# Refining a nanobody against a DUF2203 protein

The target is a DUF2203 domain-containing protein from a Chloroflexota bacterium, and the sequence used may be a single domain of it. The site is a helical surface where several arginines sit among acidic and hydrophobic side chains. The binder is a 119-residue nanobody.

Target sequence: MDSFDRYFTEEEANALLEELLPDIELLISTRNRIVEIQPEFDSGLQKALGNGGSHATGELLILMGRIQRLVERIQRTGALVKNLEQGLLDFPAEREGRTVYLCWQYGEPTVAYWHDIDAGFAGRQPL

Starting nanobody: QVQLAETGGGLVQPGGARTLSCAASESVSSFLSMGWYRQAPGKPRELVAEISKSGGTEYGDSLKGRFTISRDNAANTVNLQMNNLAPEDTALYYCNANVYRDGRGYSYWGQGTQVTVSS

Predicted structure:
């Protein structure tokens, strides 16, 4: 049985999204700045934060630290940051007796999609 | 261009307190975040505190809860209250502000204000 710290209704996910939006925008802007400094960094940002960069500049270190703190703050709410490049958030939920993710991408006006845990963004369906 | 001006630095005795203030050329409520970093000679610049537009705060681990960041919209400043200062807090303190405009992030830094804690 899947276990998450918090399960969301659609209404709860949308209310939380409104609160998180400035932090999500800061996360995206910070990620975009990192890519401007080191374009080759684009495909491994989350992995690079976990491993630490051996050639990082002082500015890059500051930006990577901000990414880490923002992701931790967002995830303390129970939302999951799935993809920094696309600005994807998932919200654990129950649907018809099973655990799913409510799914949101930066730019969408509301949480309006869901998918099974193993289906990912590409398998999402309208609520 | 956003301009940031730090004030409040100077010489302080160990155990003392000091408030740093950062004035901005734009409304401080419009930034995605503002914060304070510090740099001692020979060391990398490190986070002291930051405050997001949502009001969330983060602090550097080395500070052990002695520092408090706040945003004062009426004065148009972001302030750092520093308590129980020690010689290891001696550094150049920089204000930082971040915006997101037209799909692009911008980061601005002040010139810095020196805080010196001496016995």
């Amino acid at each position: 049985m899947d276990s998450f710290d918090r399960y969301f209704t659609e209404e709860e996910a949308n209310a939380l999204l409104e609160e998180l939006l400035p932090d999500i925008e800061l996360l995206i802007s910070t990620r975009n700045r990192i890519v401007e400094i080191q374009p080759e960094f684009d495909s491994g940002l989350q992995k690079a934060l976990g491993n630490g960069g051996s050639h990082a500049t002082g500015e890059l270190l500051i930006l990577m630290g901000r990414i880490q703190r923002l992701v931790e703050r967002i995830q303390r709410t129970g939302a999951l940051v799935k993809n920094l490049e696309q600005g994807l958030l998932d919200f654990p939920a129950e649907r018809e007796g099973r655990t799913v993710y409510l799914c949101w991408q930066y730019g969408e006006p509301t949480v309006a999609y869901w998918h099974d845990i193993d289906a990912g963004f590409a398998g999402r369906q309208p609520l | 261009q956003v301009q940031l001006a730090e004030t409040g630095g100077g010489l302080v005795q160990p155990g003392g307190a000091r408030t740093l203030s950062c004035a901005a050329s734009e409304s401080v409520s419009s930034f995605l975040s503002m914060g304070w970093y510090r740099q001692a000679p020979g060391k990398p610049r490190e986070l002291v505190a930051e405050i997001s537009k949502s009001g969330g705060t983060e602090y550097g681990d080395s500070l052990k809860g002695r520092f408090t960041i706040s945003r004062d919209n009426a004065a148009n400043t972001v302030n750092l209250q520093m308590n129980n200062l020690a010689p290891e807090d001696t550094a150049l303190y920089y204000c930082n502000a971040n915006v997101y405009r037209d799909g692009r992030g911008y980061s601005y830094w002040g010139q810095g204000t020196q805080v010196t804690v001496s016995s």

Numbering runs sequentially along each chain and follows no antibody scheme. Nothing here is measured: the structures are predicted, and each effect on binding is a model's assessment of the interface.

The site has two stretches, target P22 to E36 and target I62 to R76. At the start, CDR1 lies on the first, CDR2 and CDR3 reach both, and the nanobody framework rests on the second. Each mutant is built on the running best and compared with it.

## 1. S52L

Once S52L is introduced, the nanobody becomes a tighter binder in the prediction. The CDR2 serine hydrogen-bonds to target D23, whereas leucine packs against target L70 and R73. Binder E58 also loses its salt bridge to R73. An arginine's long aliphatic stem makes a reasonable partner for leucine, so the new nonpolar contact may outweigh the polar losses here. S52L is carried forward.

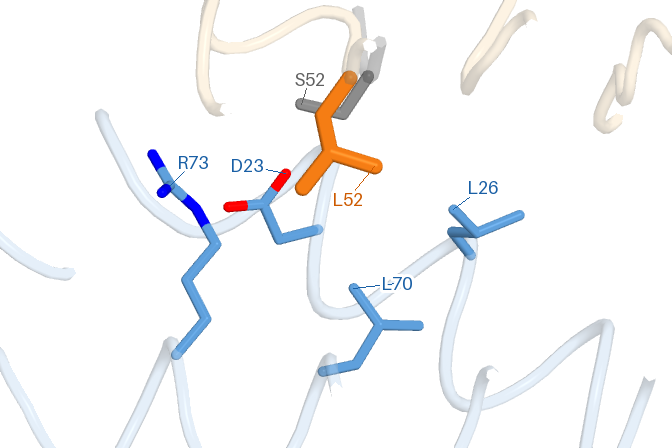
S52L beside target D23, L26, L70 and R73, with the old side chain gray, the new one orange and target residues blue. Throughout, dashed lines are the polar contacts of just the one model drawn; some don't hold up in repeat predictions, and the text doesn't count them.

## 2. K53V

Per the model, K53V probably lowers affinity for the target. Lysine and valine both pack on target P22 from this CDR2 position. Nearby, binder S54 loses its hydrogen bond to target D23, although binder E58 regains its salt bridge to target R73. The short, branched valine may seat the loop less well, and it removes a positive charge near an acidic patch. Lysine stays.

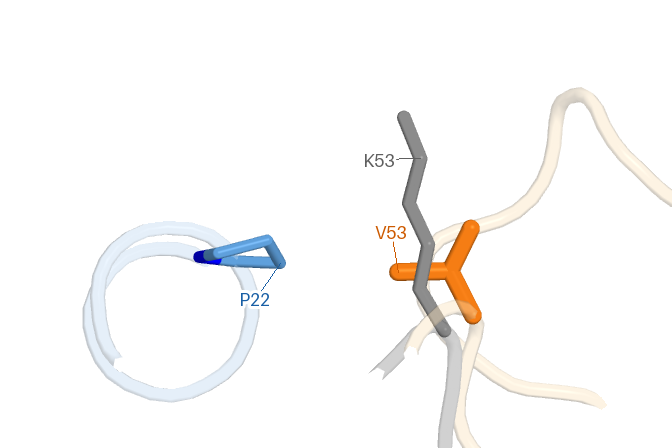
K53V with target P22.

## 3. S107D

With S107D, the complex is expected to form more readily. This CDR3 serine has no steady contact with the target, while aspartate makes a salt bridge to target R66. The arginine in effect changes partners, giving up its bonds to binder Y37, E50 and N96, and binder S54 gains a hydrogen bond to target R73. I infer that a carboxylate here serves R66 better than the earlier arrangement does. S107D joins the running best.

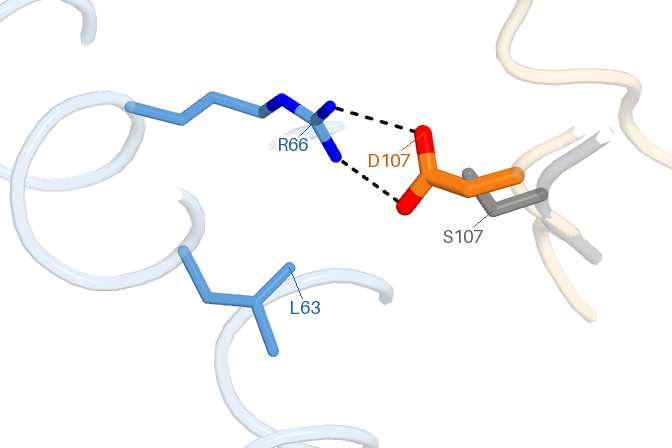
S107D with target L63 and R66.

## 4. E50F

Once E50F is introduced, the nanobody is predicted to be a far weaker binder. In the running best, this CDR2 glutamate forms a salt bridge with target R69. The mutant cannot be placed reliably on the target, so I cannot describe the phenylalanine's contacts. Most likely, a bulky neutral ring is a poor replacement for an acid facing the arginine cluster. Glutamate stays.

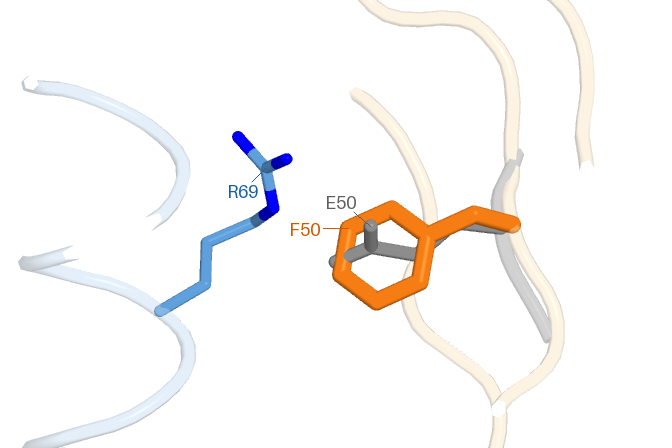
E50F, laid onto the earlier design's pose, with target R69.

## 5. E58D/R104I

Per the model, E58D/R104I probably boosts affinity. In CDR2, the shorter acid still packs on target R69 but moves its salt bridge from target R76 to R73. In CDR3, the arginine's salt bridge to target E36 gives way to isoleucine packing on target R33.

The surroundings adjust too. Binder E50 recovers target R66, the backbone of binder T57 hydrogen-bonds to target R73, and binder Y100 packs on target S29. Meanwhile, binder Y37 lets go of target R69, binder L52 of target L70, and binder S54 of target R73. Removing a positive charge beside R33 could help, as could the repositioned acid, but their contributions cannot be separated. Both are carried forward.

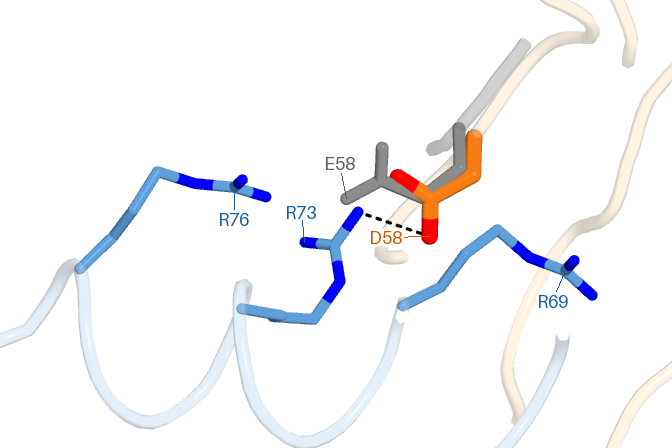
E58D with target R69, R73 and R76.

## 6. L52Y

If the binder takes L52Y, the complex is expected to form about as readily. Leucine now packs only on target R73, and tyrosine extends that contact to target L26 and L70. Binder Y37 regains its hydrogen bond to target R69, but R73 loses its bonds to binder D58 and the T57 backbone. The broader packing and the polar losses plausibly cancel. Leucine stays.

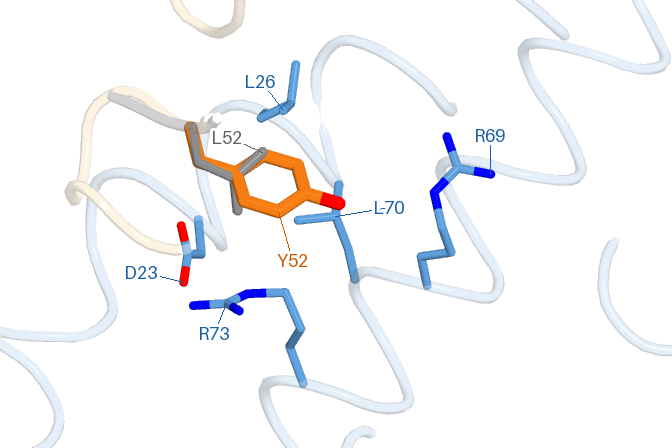
L52Y with target D23, L26, R69, L70 and R73.

## 7. G56K

Once G56K is introduced, the modelled binding weakens. This CDR2 glycine only grazes target R73, while lysine packs against it, with no other contacts changing. The added contact does not itself explain the loss. Like charges side by side could contribute, or the loop may need glycine's small size and backbone freedom. Glycine stays.

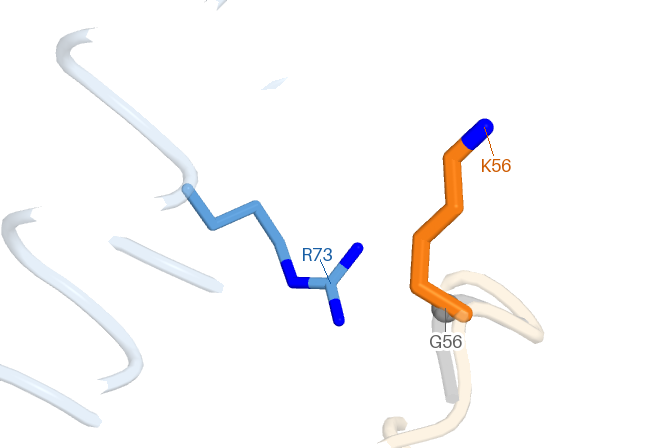
G56K with target R73.

## 8. T57A

Per the model, T57A probably leaves affinity about where it is. This CDR2 residue hydrogen-bonds to target R73 through its backbone, which alanine does just as well, and binder L52 regains its packing on target L70. The threonine side chain appears to add little, but with no gain the running best keeps it.

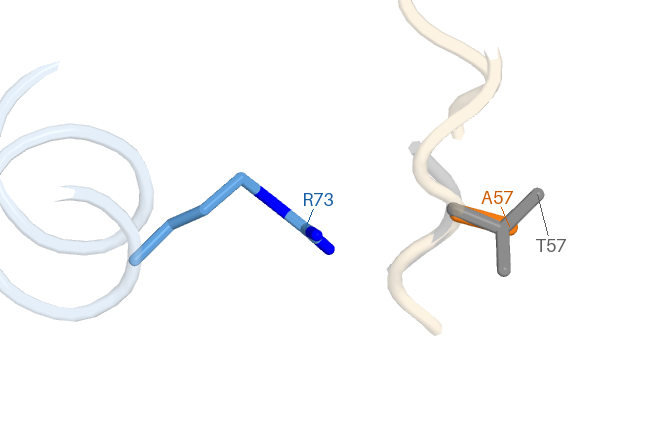
T57A with target R73.

## 9. Y100L

With Y100L, the complex should form about as readily, according to the prediction. The CDR3 tyrosine packs on target E25 and S29, and leucine keeps only the E25 contact. Neither the aromatic ring nor its touch on S29 seems important. The substitution is not kept.

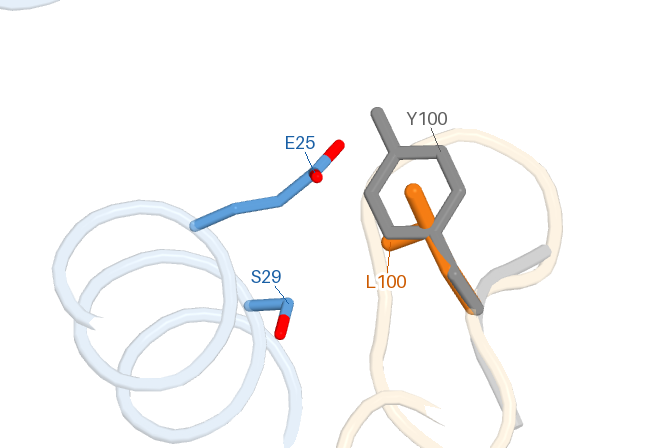
Y100L with target E25 and S29.

## 10. Y100R

Once Y100R is introduced, predicted binding is neither tighter nor weaker. Arginine keeps the tyrosine's packing on target S29 and leaves target E25, forming no salt bridge despite the opposite charges. Binder I104 picks up a contact with target E36. Position 100 seems indifferent to quite different chemistries, and tyrosine stays.

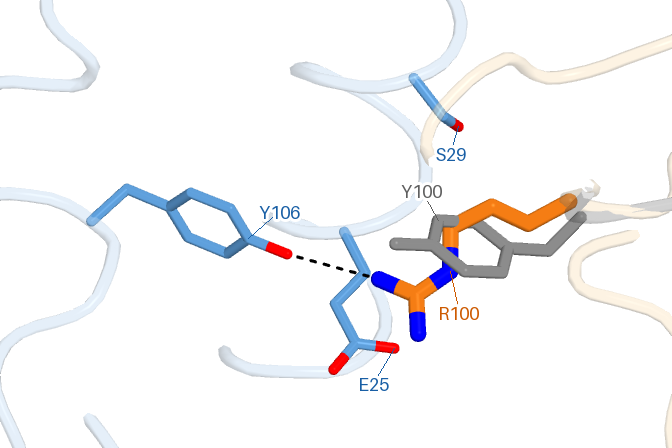
Y100R with target E25, S29 and Y106.

## 11. Y100H/D107Y

Per the model, Y100H/D107Y probably lowers affinity sharply. Histidine retains target E25 but not S29. At binder position 107, the salt bridge to target R66 is replaced by tyrosine packing on target R33 and L63.

The neighbouring CDR3 residues lose their hold: the binder G103 backbone releases target N32, binder I104 leaves target R33, and binder G105 loses its main-chain hydrogen bond to target S29. New contacts from binder L32, Y37 and R45, to target P22, R66 and I62 respectively, evidently do not compensate. Given the tolerance at position 100, I suspect D107Y, though neither substitution is tested alone. Both are dropped.

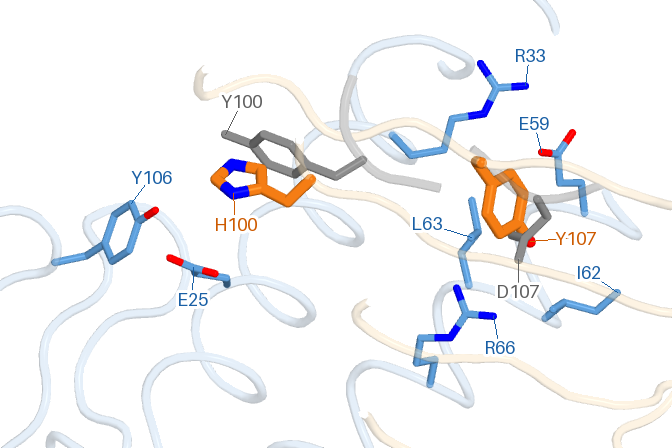
Y100H/D107Y with target E25, R33, E59, I62, L63, R66 and Y106.

## 12. L52S/Y100L

If the binder takes L52S/Y100L, the complex is expected to form about as readily. Serine at 52 trades packing on target R73 for its original hydrogen bond to target D23, and the binder T57 backbone loses R73. Leucine at 100 again keeps target E25 and loses S29.

Since Y100L alone is neutral, this suggests that the early advantage of leucine at 52 depends on its surroundings, which have since changed. The running best is unchanged.

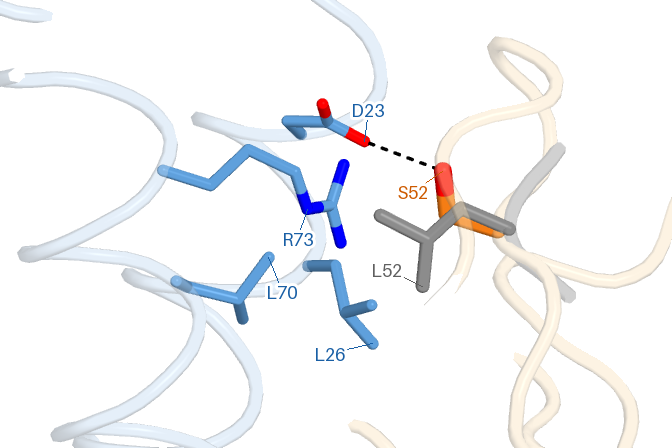
L52S with target D23, L26, L70 and R73.

## 13. L32F/Y100G

Once L32F/Y100G is introduced, the modelled binding stays about the same. In CDR1, phenylalanine keeps the leucine's packing on target E25 and L26 and also reaches S29. Glycine at 100 gives up the tyrosine's contacts with E25 and S29. The new ring may cover for the missing one, or position 100 may simply contribute little. Neither substitution is kept.

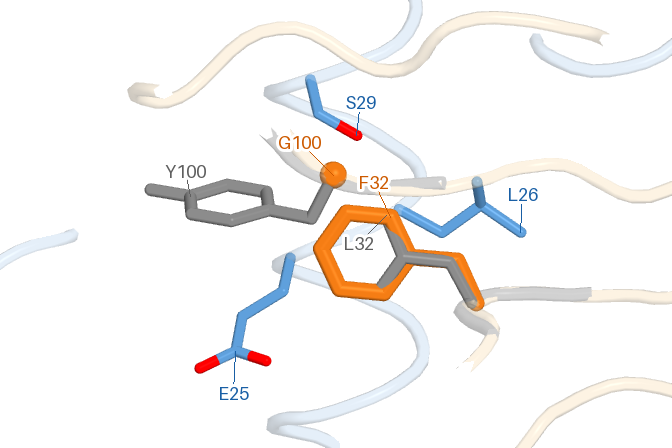
L32F/Y100G with target E25, L26 and S29.

## 14. G56L

Per the model, G56L probably reduces affinity. Leucine packs on target R73, which glycine hardly reaches. Binder L52 shifts from R73 to target D23 and L26, and binder D58 loses both its R73 salt bridge and its packing on target R69, while binder R45 gains a contact with target I62. With neutral leucine and charged lysine both predicted to bind worse, crowding or lost backbone freedom is a better explanation than charge. Glycine stays.

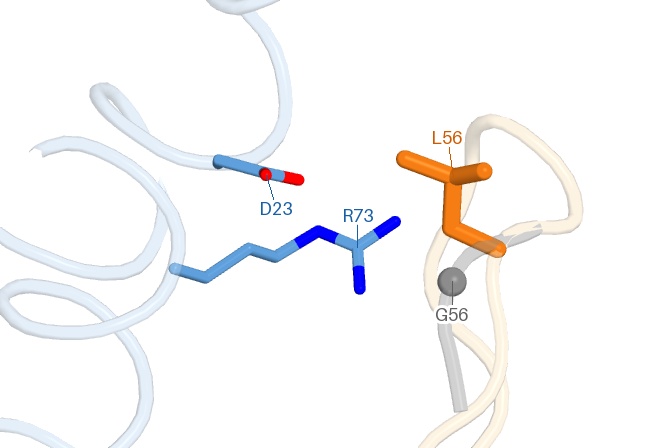
G56L with target D23 and R73.

## 15. Y106F/D107Y

With Y106F/D107Y, the complex is predicted to form far less readily. Binder Y106, in CDR3, packs on target R33 and E36 and hydrogen-bonds to E36, whereas phenylalanine makes no lasting contact. Tyrosine at 107 abandons the aspartate's salt bridge to target R66, packs on R33, and hydrogen-bonds to target S29 and the backbone of S29 and T30.

Binder G103, I104 and G105 lose the same contacts as in mutant 11, despite gains from binder L32, Y37 and D58 to target P22, R66 and R69 respectively. The repeated pattern suggests that a ring at 107 dislodges CDR3, although the missing hydroxyl at 106 may also matter. Both substitutions are dropped.

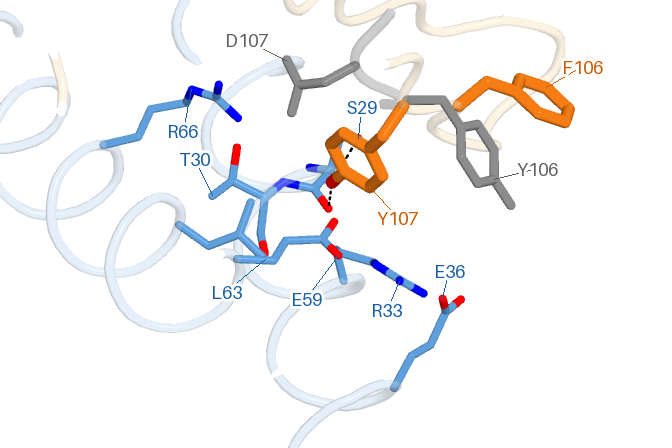
Y106F/D107Y with target S29, T30, R33, E36, E59, L63 and R66.

## What this target wants

The best design overall is mutant 5, carrying S52L/E58D/R104I/S107D. It is predicted to bind far better than the starting nanobody, and its interface is modelled with confidence.

Final sequence: QVQLAETGGGLVQPGGARTLSCAASESVSSFLSMGWYRQAPGKPRELVAEILKSGGTDYGDSLKGRFTISRDNAANTVNLQMNNLAPEDTALYYCNANVYRDGIGYDYWGQGTQVTVSS

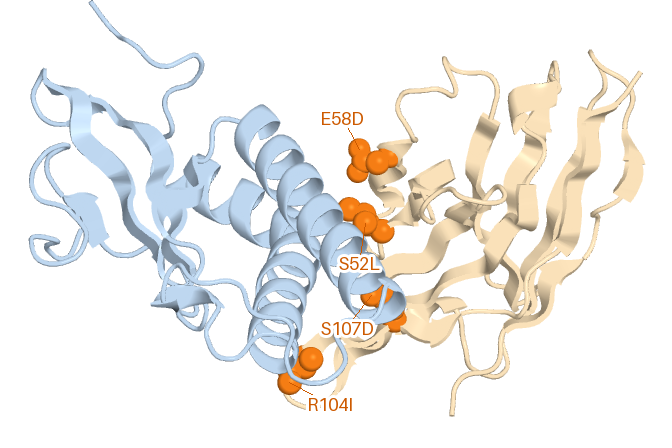
The whole final complex, with the target pale blue, the binder pale orange and side chains that differ from the start as orange spheres.

Above all, the predictions favor acids facing the target's arginines: binder E50 against R66 and R69, D107 against R66, and D58 against R73. They also favor keeping CDR3 along target S29 to E36, held by the backbones of binder G103 and G105, nonpolar I104, and Y106 with its hydrogen bond to E36. The evidence for D58 and I104 comes only as a pair.

Hydrophobic packing completes the modelled interface, with binder L32 on target E25 and L26, and framework Y37, L47 and W109 on target I62 and R69. Binder position 52 accepts leucine or tyrosine, and serine in the later background, while position 100 and the side chain at 57 appear forgiving.

The predictions favor retaining lysine over valine at binder position 53 and glycine at 56. They argue most strongly against replacing the acids at 50 or 107 with aromatic rings, a feature of every mutant with a large predicted loss.